Client: What stands out about this site?

Consultant: A tryptophan on one of the target's helices, offering a broad aromatic surface among charged neighbours. The target is the sensor of an ECF-type sigma factor from Bacteroidales, possibly just one domain of it.

Client: My starting design is a 77-residue, three-helix minibinder.

Target sequence: MKKLFSIMILLTCFCTYMHAQKNKLSKEEFRARQEAFITENARLTPQEAKEFFPLYFELQDKKSKYNREAWQEIRKGKQPNVSEEEYNRIVEDVIQTRITIDQLDLEYVRKYKKFLSSKKIYDIQRAEMKFHRHLLRPEREKKSKK

Starting binder: QSEALDYLEYKFEEMEEYLEEMGISERSVRKFRRTYERLRKMVEEQEGASEETMWFLVEEAIDILGEAMLEALLADQ

The predicted pose of the binder on its target:
């Protein structure tokens, strides 16, 4: 009785732990799936992928930093007793952050052009949108598709 | 629970309010809300992830949500 109960507890804990690890979609796993999908759908060569994805993920990290800054500014405006001068700064800084992010997108497109045609960059952008739609599909539909 | 999940909810509420102000049908707003719920669940399944990973996933979810909002604006007028 005690041995069976103890074994069942250990098996349950192990299964819960393994399930959590399997279901964890880390930043690295998400990026690996995104890389594979874009490579296939934009028909990137191994050399193109090797040069493209480090820049692509570097851009994502930079945009994340600016989005966090914008969020912190928005939160400041939700506090009590915010001055008119502070509101003025917050309103402009959030918009400036959006401009900065769009400028980063353009800057990186220019970096990609050093080794990719504009047609290939367009195909990558289409593959990105396809990837997002693929993520939203119910799992059953994904399996039934041929 | 995390600040990144709070940000995701904030962006969703902002987008939902915008869709309602534009007169988008209740059916399309409900479809948009279901998309948000699916994305939120996917992010929540990453419990135990670092703050950096959670923020990254939320930002990807917001991008997808923005595409869903555009679909609602275009498809169902």
């Amino acid at each position: 009785m005690k041995k069976l109960f103890s074994i069942m507890i250990l098996l349950t804990c192990f299964c819960t732990y393994m399930h959590a690890q399997k279901n964890k979609l880390s930043k690295e796993e998400f990026r690996a799936r995104q890389e594979a999908f874009i490579t296939e759908n934009a028909r990137l060569t191994p050399q193109e992928a090797k040069e493209f994805f480090p820049l692509y993920f570097e851009l994502q990290d930079k945009k994340s930093k600016y989005n966090r800054e914008a969020w912190q500014e928005i939160r400041k405006g939700k506090q009590p007793n915010v001055s008119e001068e502070e509101y003025n700064r917050i309103v402009e800084d959030v918009i400036q952050t959006r401009i900065t992010i769009d400028q980063l997108d353009l800057e990186y497109v220019r970096k990609y052009k050093k080794f990719l045609s504009s047609k290939k960059i367009y195909d990558i952008q289409r593959a990105e949108m396809k990837f997002h739609r693929h993520l939203l599909r119910p799992e059953r539909e994904k399996k039934s598709k041929k | 629970q995390s600040e990144a999940l709070d940000y995701l909810e904030y962006k969703f509420e902002e987008m939902e309010e915008y869709l309602e102000e534009m007169g988008i049908s209740e059916r399309s707003v409900r479809k948009f809300r279901r998309t948000y719920e699916r994305l939120r669940k996917m992010v929540e399944e990453q419990e135990g992830a670092s703050e950096e990973t959670m923020w990254f996933l939320v930002e990807e979810a917001i991008d997808i949500l923005g595409e869903a909002m555009l679909e609602a604006l275009l498809a169902d007028q």

Consultant: The structures and outcomes here are all model predictions, so experiments might show something different. Each trial mutates the template, meaning the best binder so far, and is compared with it.

Client: What does E3A/Q46Y/I64V do?

Consultant: It is expected to reduce affinity greatly. In the template, binder E3 in helix 1 lies against target W71 and forms a salt bridge with R75. Binder Q46 in helix 2 grazes target N23 and S26, and I64 in helix 3 rests on target H132 and L136. Alanine cannot make that salt bridge and valine offers less surface, but the mutant has no reliable placement, and no single mutation can be blamed.

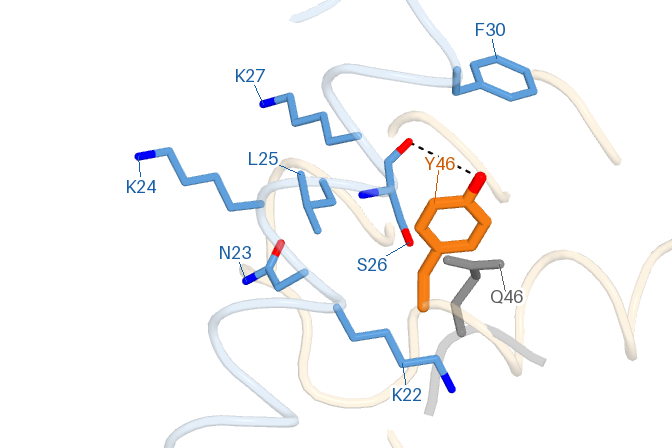
Binder Q46Y near target N23, K24, L25 and S26, with the old side chain gray, the new one orange and target residues blue. In every panel, a dashed line is a polar contact in that particular model; the text follows the consensus of the predictions, so the two can differ.

Client: And L57W, in helix 3?

Consultant: This is expected to be a stronger binder. The leucine has no consistent contact, whereas tryptophan reaches target L25 and F30, suggesting that its larger ring covers a hydrophobic patch that leucine misses. Elsewhere, binder D6 meets target W71, binder Y7 hydrogen-bonds to target N67, and the binder's W55 backbone bonds to target S64. Binder E52 gives up its salt bridge with target K27. L57W enters the template.

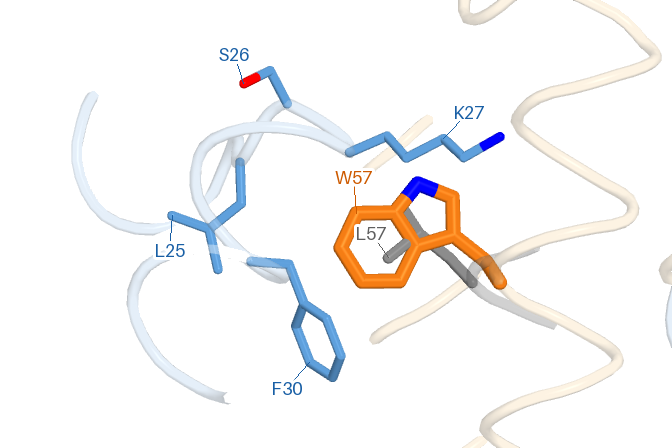
Binder L57W beside target L25, S26, K27 and F30.

Client: How does L39Y/E60W/D63H fare?

Consultant: A much weaker binder is expected, so the template stays. Binder L39 in helix 2 normally leans on target L136. In helix 3, E60 touches target F30 and hydrogen-bonds to target Q60, while D63 pairs with target K63. The mutations add bulk and remove negative charge, which could disrupt that fit, but the model cannot place the mutant with confidence and their effects are inseparable.

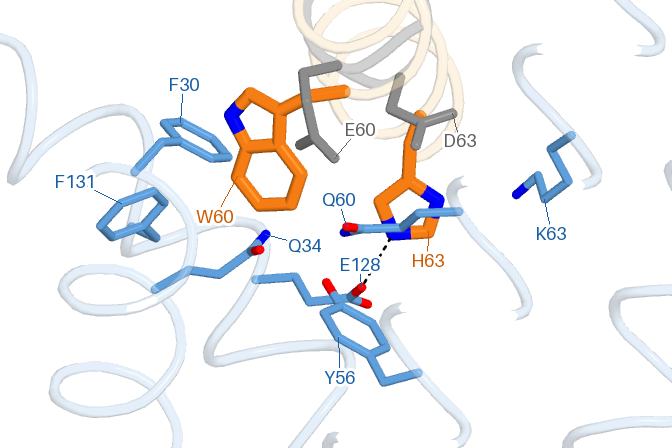
Binder E60W and D63H near target F30, Q34, Q60 and K63.

Client: What about Q46D?

Consultant: It is expected to reduce affinity. The glutamine brushes the target loop at N23, K24 and L25, while the shorter, charged aspartate finds no lasting partner. The binder also shifts, losing the bond from its W55 backbone to target S64, along with packing on target N67 and K63. The cost may lie in that wider movement.

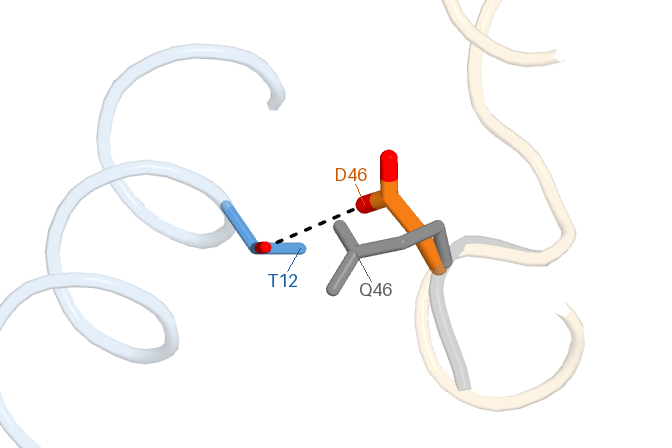
Binder Q46D with target T12, the old binder superimposed on the new pose.

Client: What comes of T35S/R38K/E67Y?

Consultant: The mutant is expected to be a weaker binder. In helix 2, position 35 only skims target L136 with either side chain. Binder R38 lies on L136 and hydrogen-bonds to its backbone, whereas lysine merely grazes target L135 and R137. In helix 3, Y67 keeps the glutamate's packing on target M129 and H132 but loses the hydrogen bond to H132. The binder shifts, trading polar contacts elsewhere. The lost bonds are plausible causes, though none is isolated.

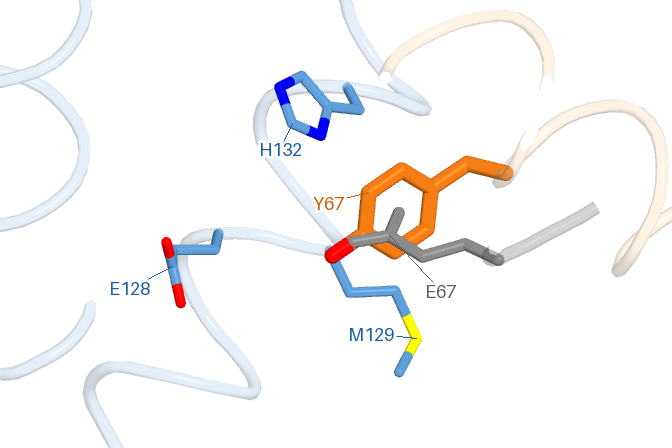
Binder E67Y beside target E128, M129 and H132.

Client: And E14F, in helix 1?

Consultant: Expect it to reduce affinity. Binder E14 forms a salt bridge with target R98, and phenylalanine makes no stable contact in its place. Binder F56 also loses touch with target R31. This position seems to need a complementary charge more than hydrophobic surface.

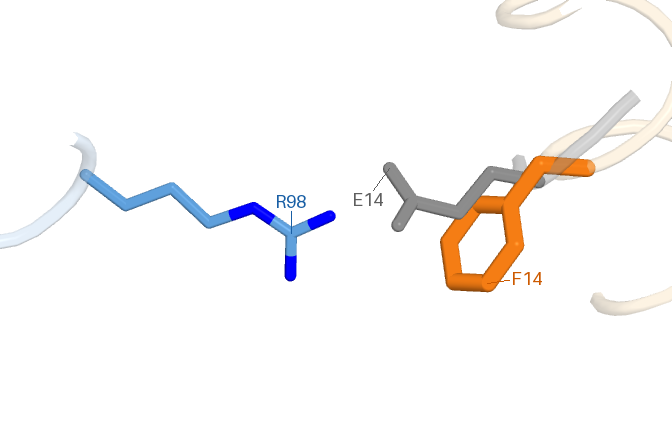
Binder E14F near target R98.

Client: How about Y7W, in the same helix?

Consultant: That is expected to give a weaker binder. The tyrosine sits against target N67, W71 and I74 and hydrogen-bonds to N67. Tryptophan keeps W71 and I74 but loses N67, and binder W55 lets go of target S64 and N67. The larger ring may fit less well here and unsettle its neighbour.

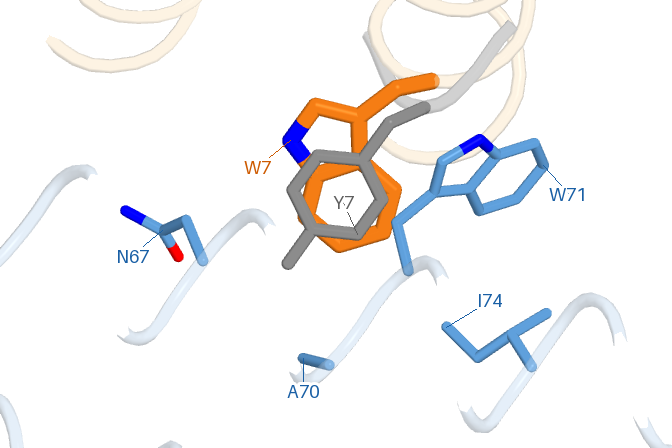
Binder Y7W among target N67, A70, W71 and I74.

Client: What happens with E52I, in helix 3?

Consultant: Affinity is expected to be sharply reduced. Binder E52 has no persistent target contact in this template, yet the isoleucine mutant cannot be placed reliably. The contacts do not explain this. Isoleucine might suit an exposed helical position poorly, but that is conjecture.

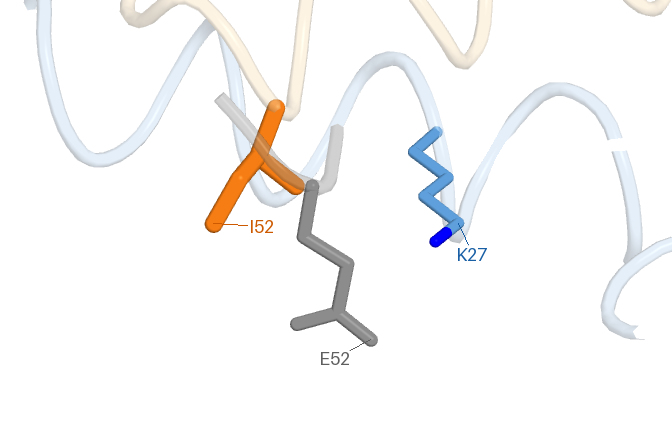
Binder E52I near target K27.

Client: And I64W?

Consultant: It is expected to be a far weaker binder. The isoleucine nestles against target H132 and L136, and with tryptophan no dependable bound arrangement emerges. The ring is probably too large for the space. Valine here was also part of a badly placed mutant, which fits a preference for isoleucine without proving it.

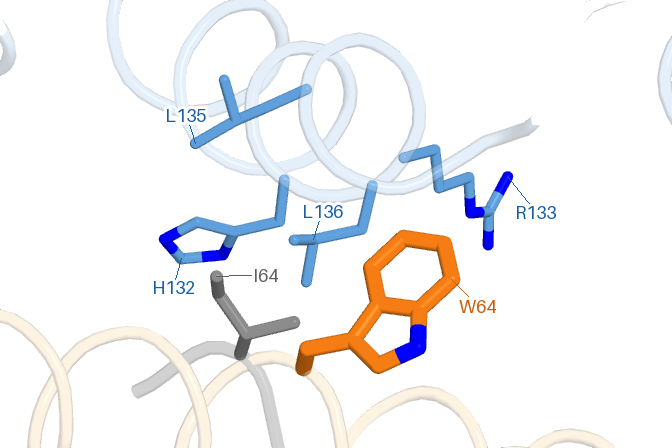
Binder I64W beside target H132, R133, L135 and L136.

Client: What does Q46Y do alone?

Consultant: It is expected to reduce affinity. Where glutamine only brushes the target loop, tyrosine lies on K24 and L25 and hydrogen-bonds to the L25 backbone. However, binder Y7 loses target N67, and the binder's W55 backbone loses target S64. That backbone bond also disappears with Q46D, so changes here may disturb the fit farther away. The template is unchanged.

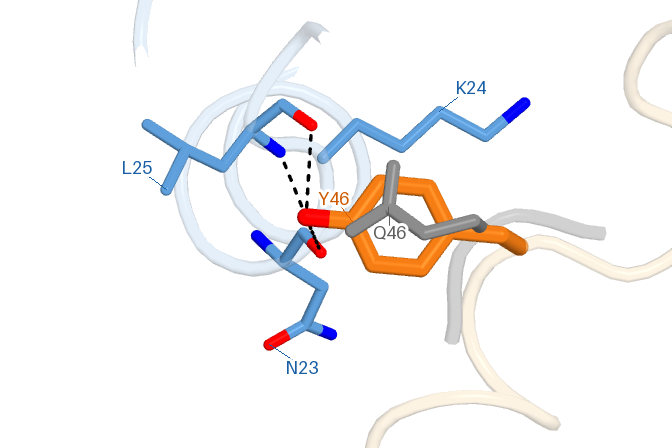
Binder Q46Y beside target N23, K24 and L25.

Client: What about E59S, in helix 3?

Consultant: This mutation is expected to enhance affinity greatly. The glutamate presses against target K63 and S64, with a salt bridge to K63. Serine gives up K63, stays on S64 and hydrogen-bonds to target N67, while binder Y7 loses its own bond to N67. Binder F56 now reaches target Q60. A small polar side chain may let the helices settle together better, outweighing the salt bridge. E59S joins L57W in the template.

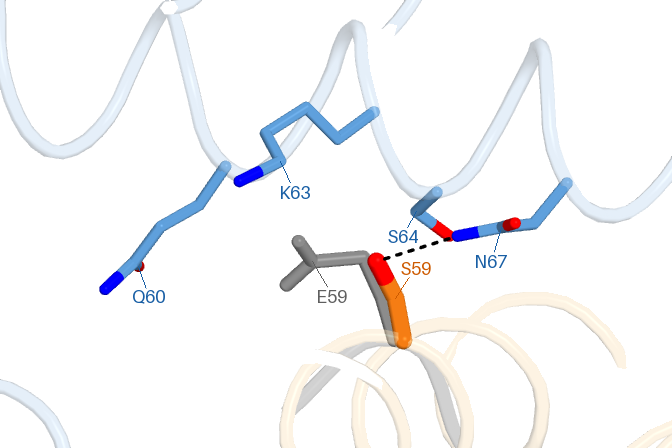
Binder E59S among target Q60, K63, S64 and N67.

Client: How does M22R/T35D/L74E compare?

Consultant: A stronger binder is expected. Binder positions 22, in helix 1, and 74, in helix 3, have no regular target contact before or after, and D35 rests on target L136 as the threonine does. Binder E60 gains a hydrogen bond to target Q34, but the contacts explain little. Charged residues may suit the binder's surface better than methionine and leucine, though no mutation can take individual credit. All three are carried forward.

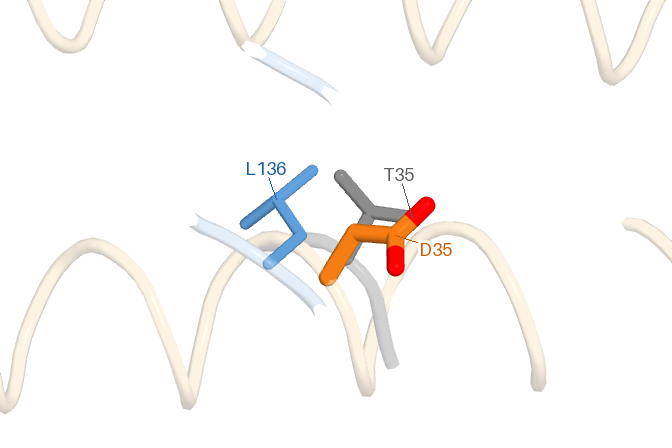
Binder T35D beside target L136.

Client: And R38E/E45R/E51I?

Consultant: Affinity is expected to stay about the same, so the template stands. Binder E38 only skims target L136, losing the arginine's backbone hydrogen bond there and its contact with P138. Position 45, also in helix 2, stays at the fringe of target K24. In helix 3, I51 gives up a salt bridge with target R68. Meanwhile binder D35 pairs with target R137, perhaps compensating, although binder K31 comes near that same positive charge. The bond from binder E60 to target Q34 also goes.

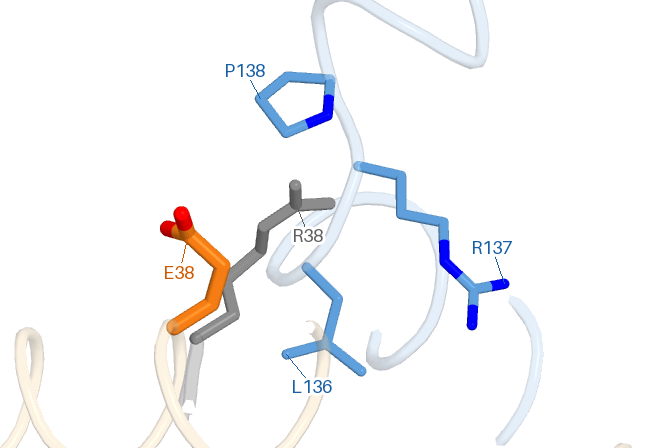
Binder R38E near target L136, R137 and P138.

Client: What about E71L, in helix 3?

Consultant: No real change in affinity is expected, and it is not adopted. Binder E71 forms a salt bridge with target R133, while leucine has no sustained contact. Binder E60 again loses target Q34. Neither interaction appears essential.

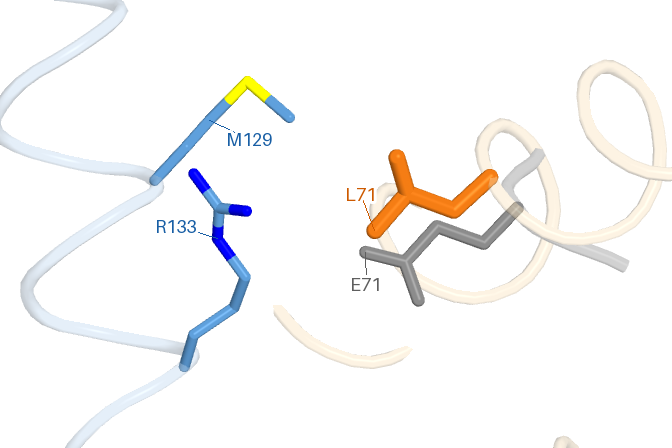
Binder E71L near target M129 and R133.

Client: How does E3R/Q46F/E71Y turn out?

Consultant: It is expected to be a weaker binder. Binder R3 makes a backbone hydrogen bond to target W71 but replaces the salt bridge to R75 with neighbouring positive charges. In this template, binder Q46 touches target K24 and bonds to the L25 backbone, and phenylalanine does neither. Binder Y71 still engages target R133, through packing and a hydrogen bond. Since position 71 tolerates leucine, the other two mutations are likelier causes, though unproven.

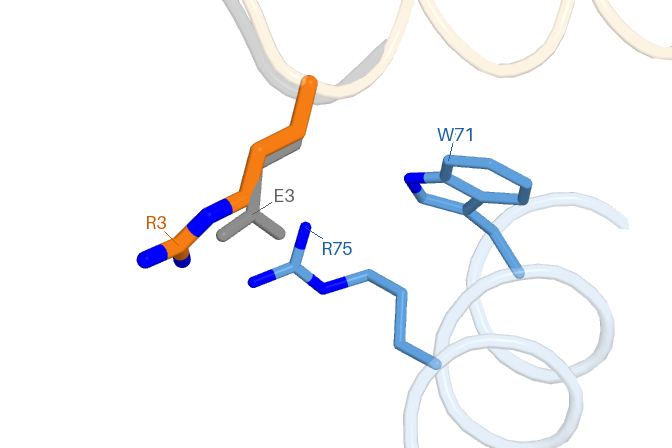
Binder E3R beside target W71 and R75.

Client: And S59D/E60Q/E67S?

Consultant: These are expected to reduce affinity greatly. Binder D59 keeps the serine's contacts and adds a hydrogen bond to target S64. Binder Q60 stays on target F30 but loses the glutamate's bonds to target Q34 and Q60. Binder S67 still bonds to target H132. Farther off, contacts with target P138, the L25 backbone and R68 disappear. Returning an acid to position 59 may hurt, as may losing one at 60, but the trial cannot separate them.

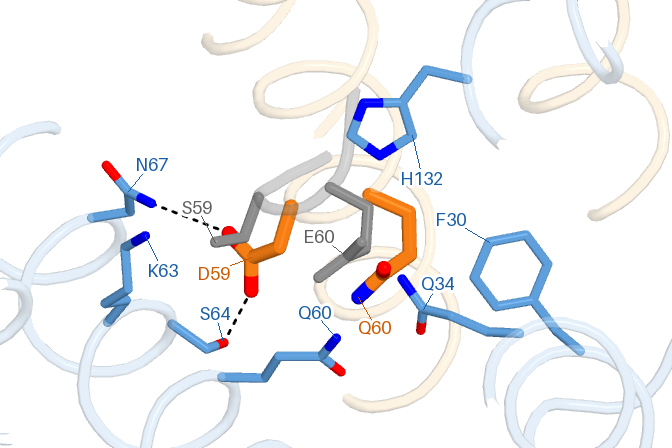
Binder E60Q and S59D among target F30, Q34, Q60, K63, S64 and N67.

Client: Which design is best overall?

Consultant: The one carrying M22R/T35D/L57W/E59S/L74E. It has a confidently modelled interface and is expected to be a much stronger binder than the starting design.

Final binder: QSEALDYLEYKFEEMEEYLEERGISERSVRKFRRDYERLRKMVEEQEGASEETMWFWVSEAIDILGEAMLEALEADQ

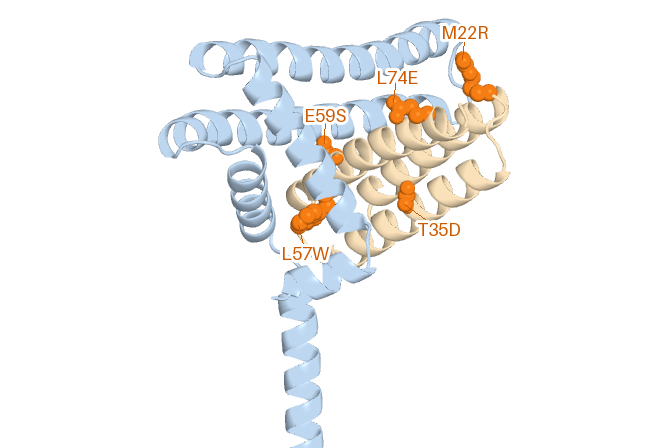
The final complex, with the target pale blue, the binder pale orange and side chains that differ from the start shown as orange spheres.

Client: So what does this target want from a binder?

Consultant: The predictions favor aromatic cover at two patches: binder Y7, Y10 and W55 around target W71, and binder F56 and W57 around target F30. Between them they favor a small polar serine at binder position 59, facing target S64 and N67. Against target H132 and L136, they favor isoleucine at binder position 64 over a bulky ring.

They also favor keeping binder E14 opposite target R98 and Q46 beside the target loop. Binder E3, E60 and D63, facing target R75, Q60 and K63, look worth retaining, though they change only in combinations. Binder position 71 is more forgiving.

The changes to avoid are tryptophan at binder positions 7 and 64, phenylalanine at 14, aspartate or tyrosine at 46, and isoleucine at 52. An added local contact is not enough for a predicted gain when the rest of the interface loosens.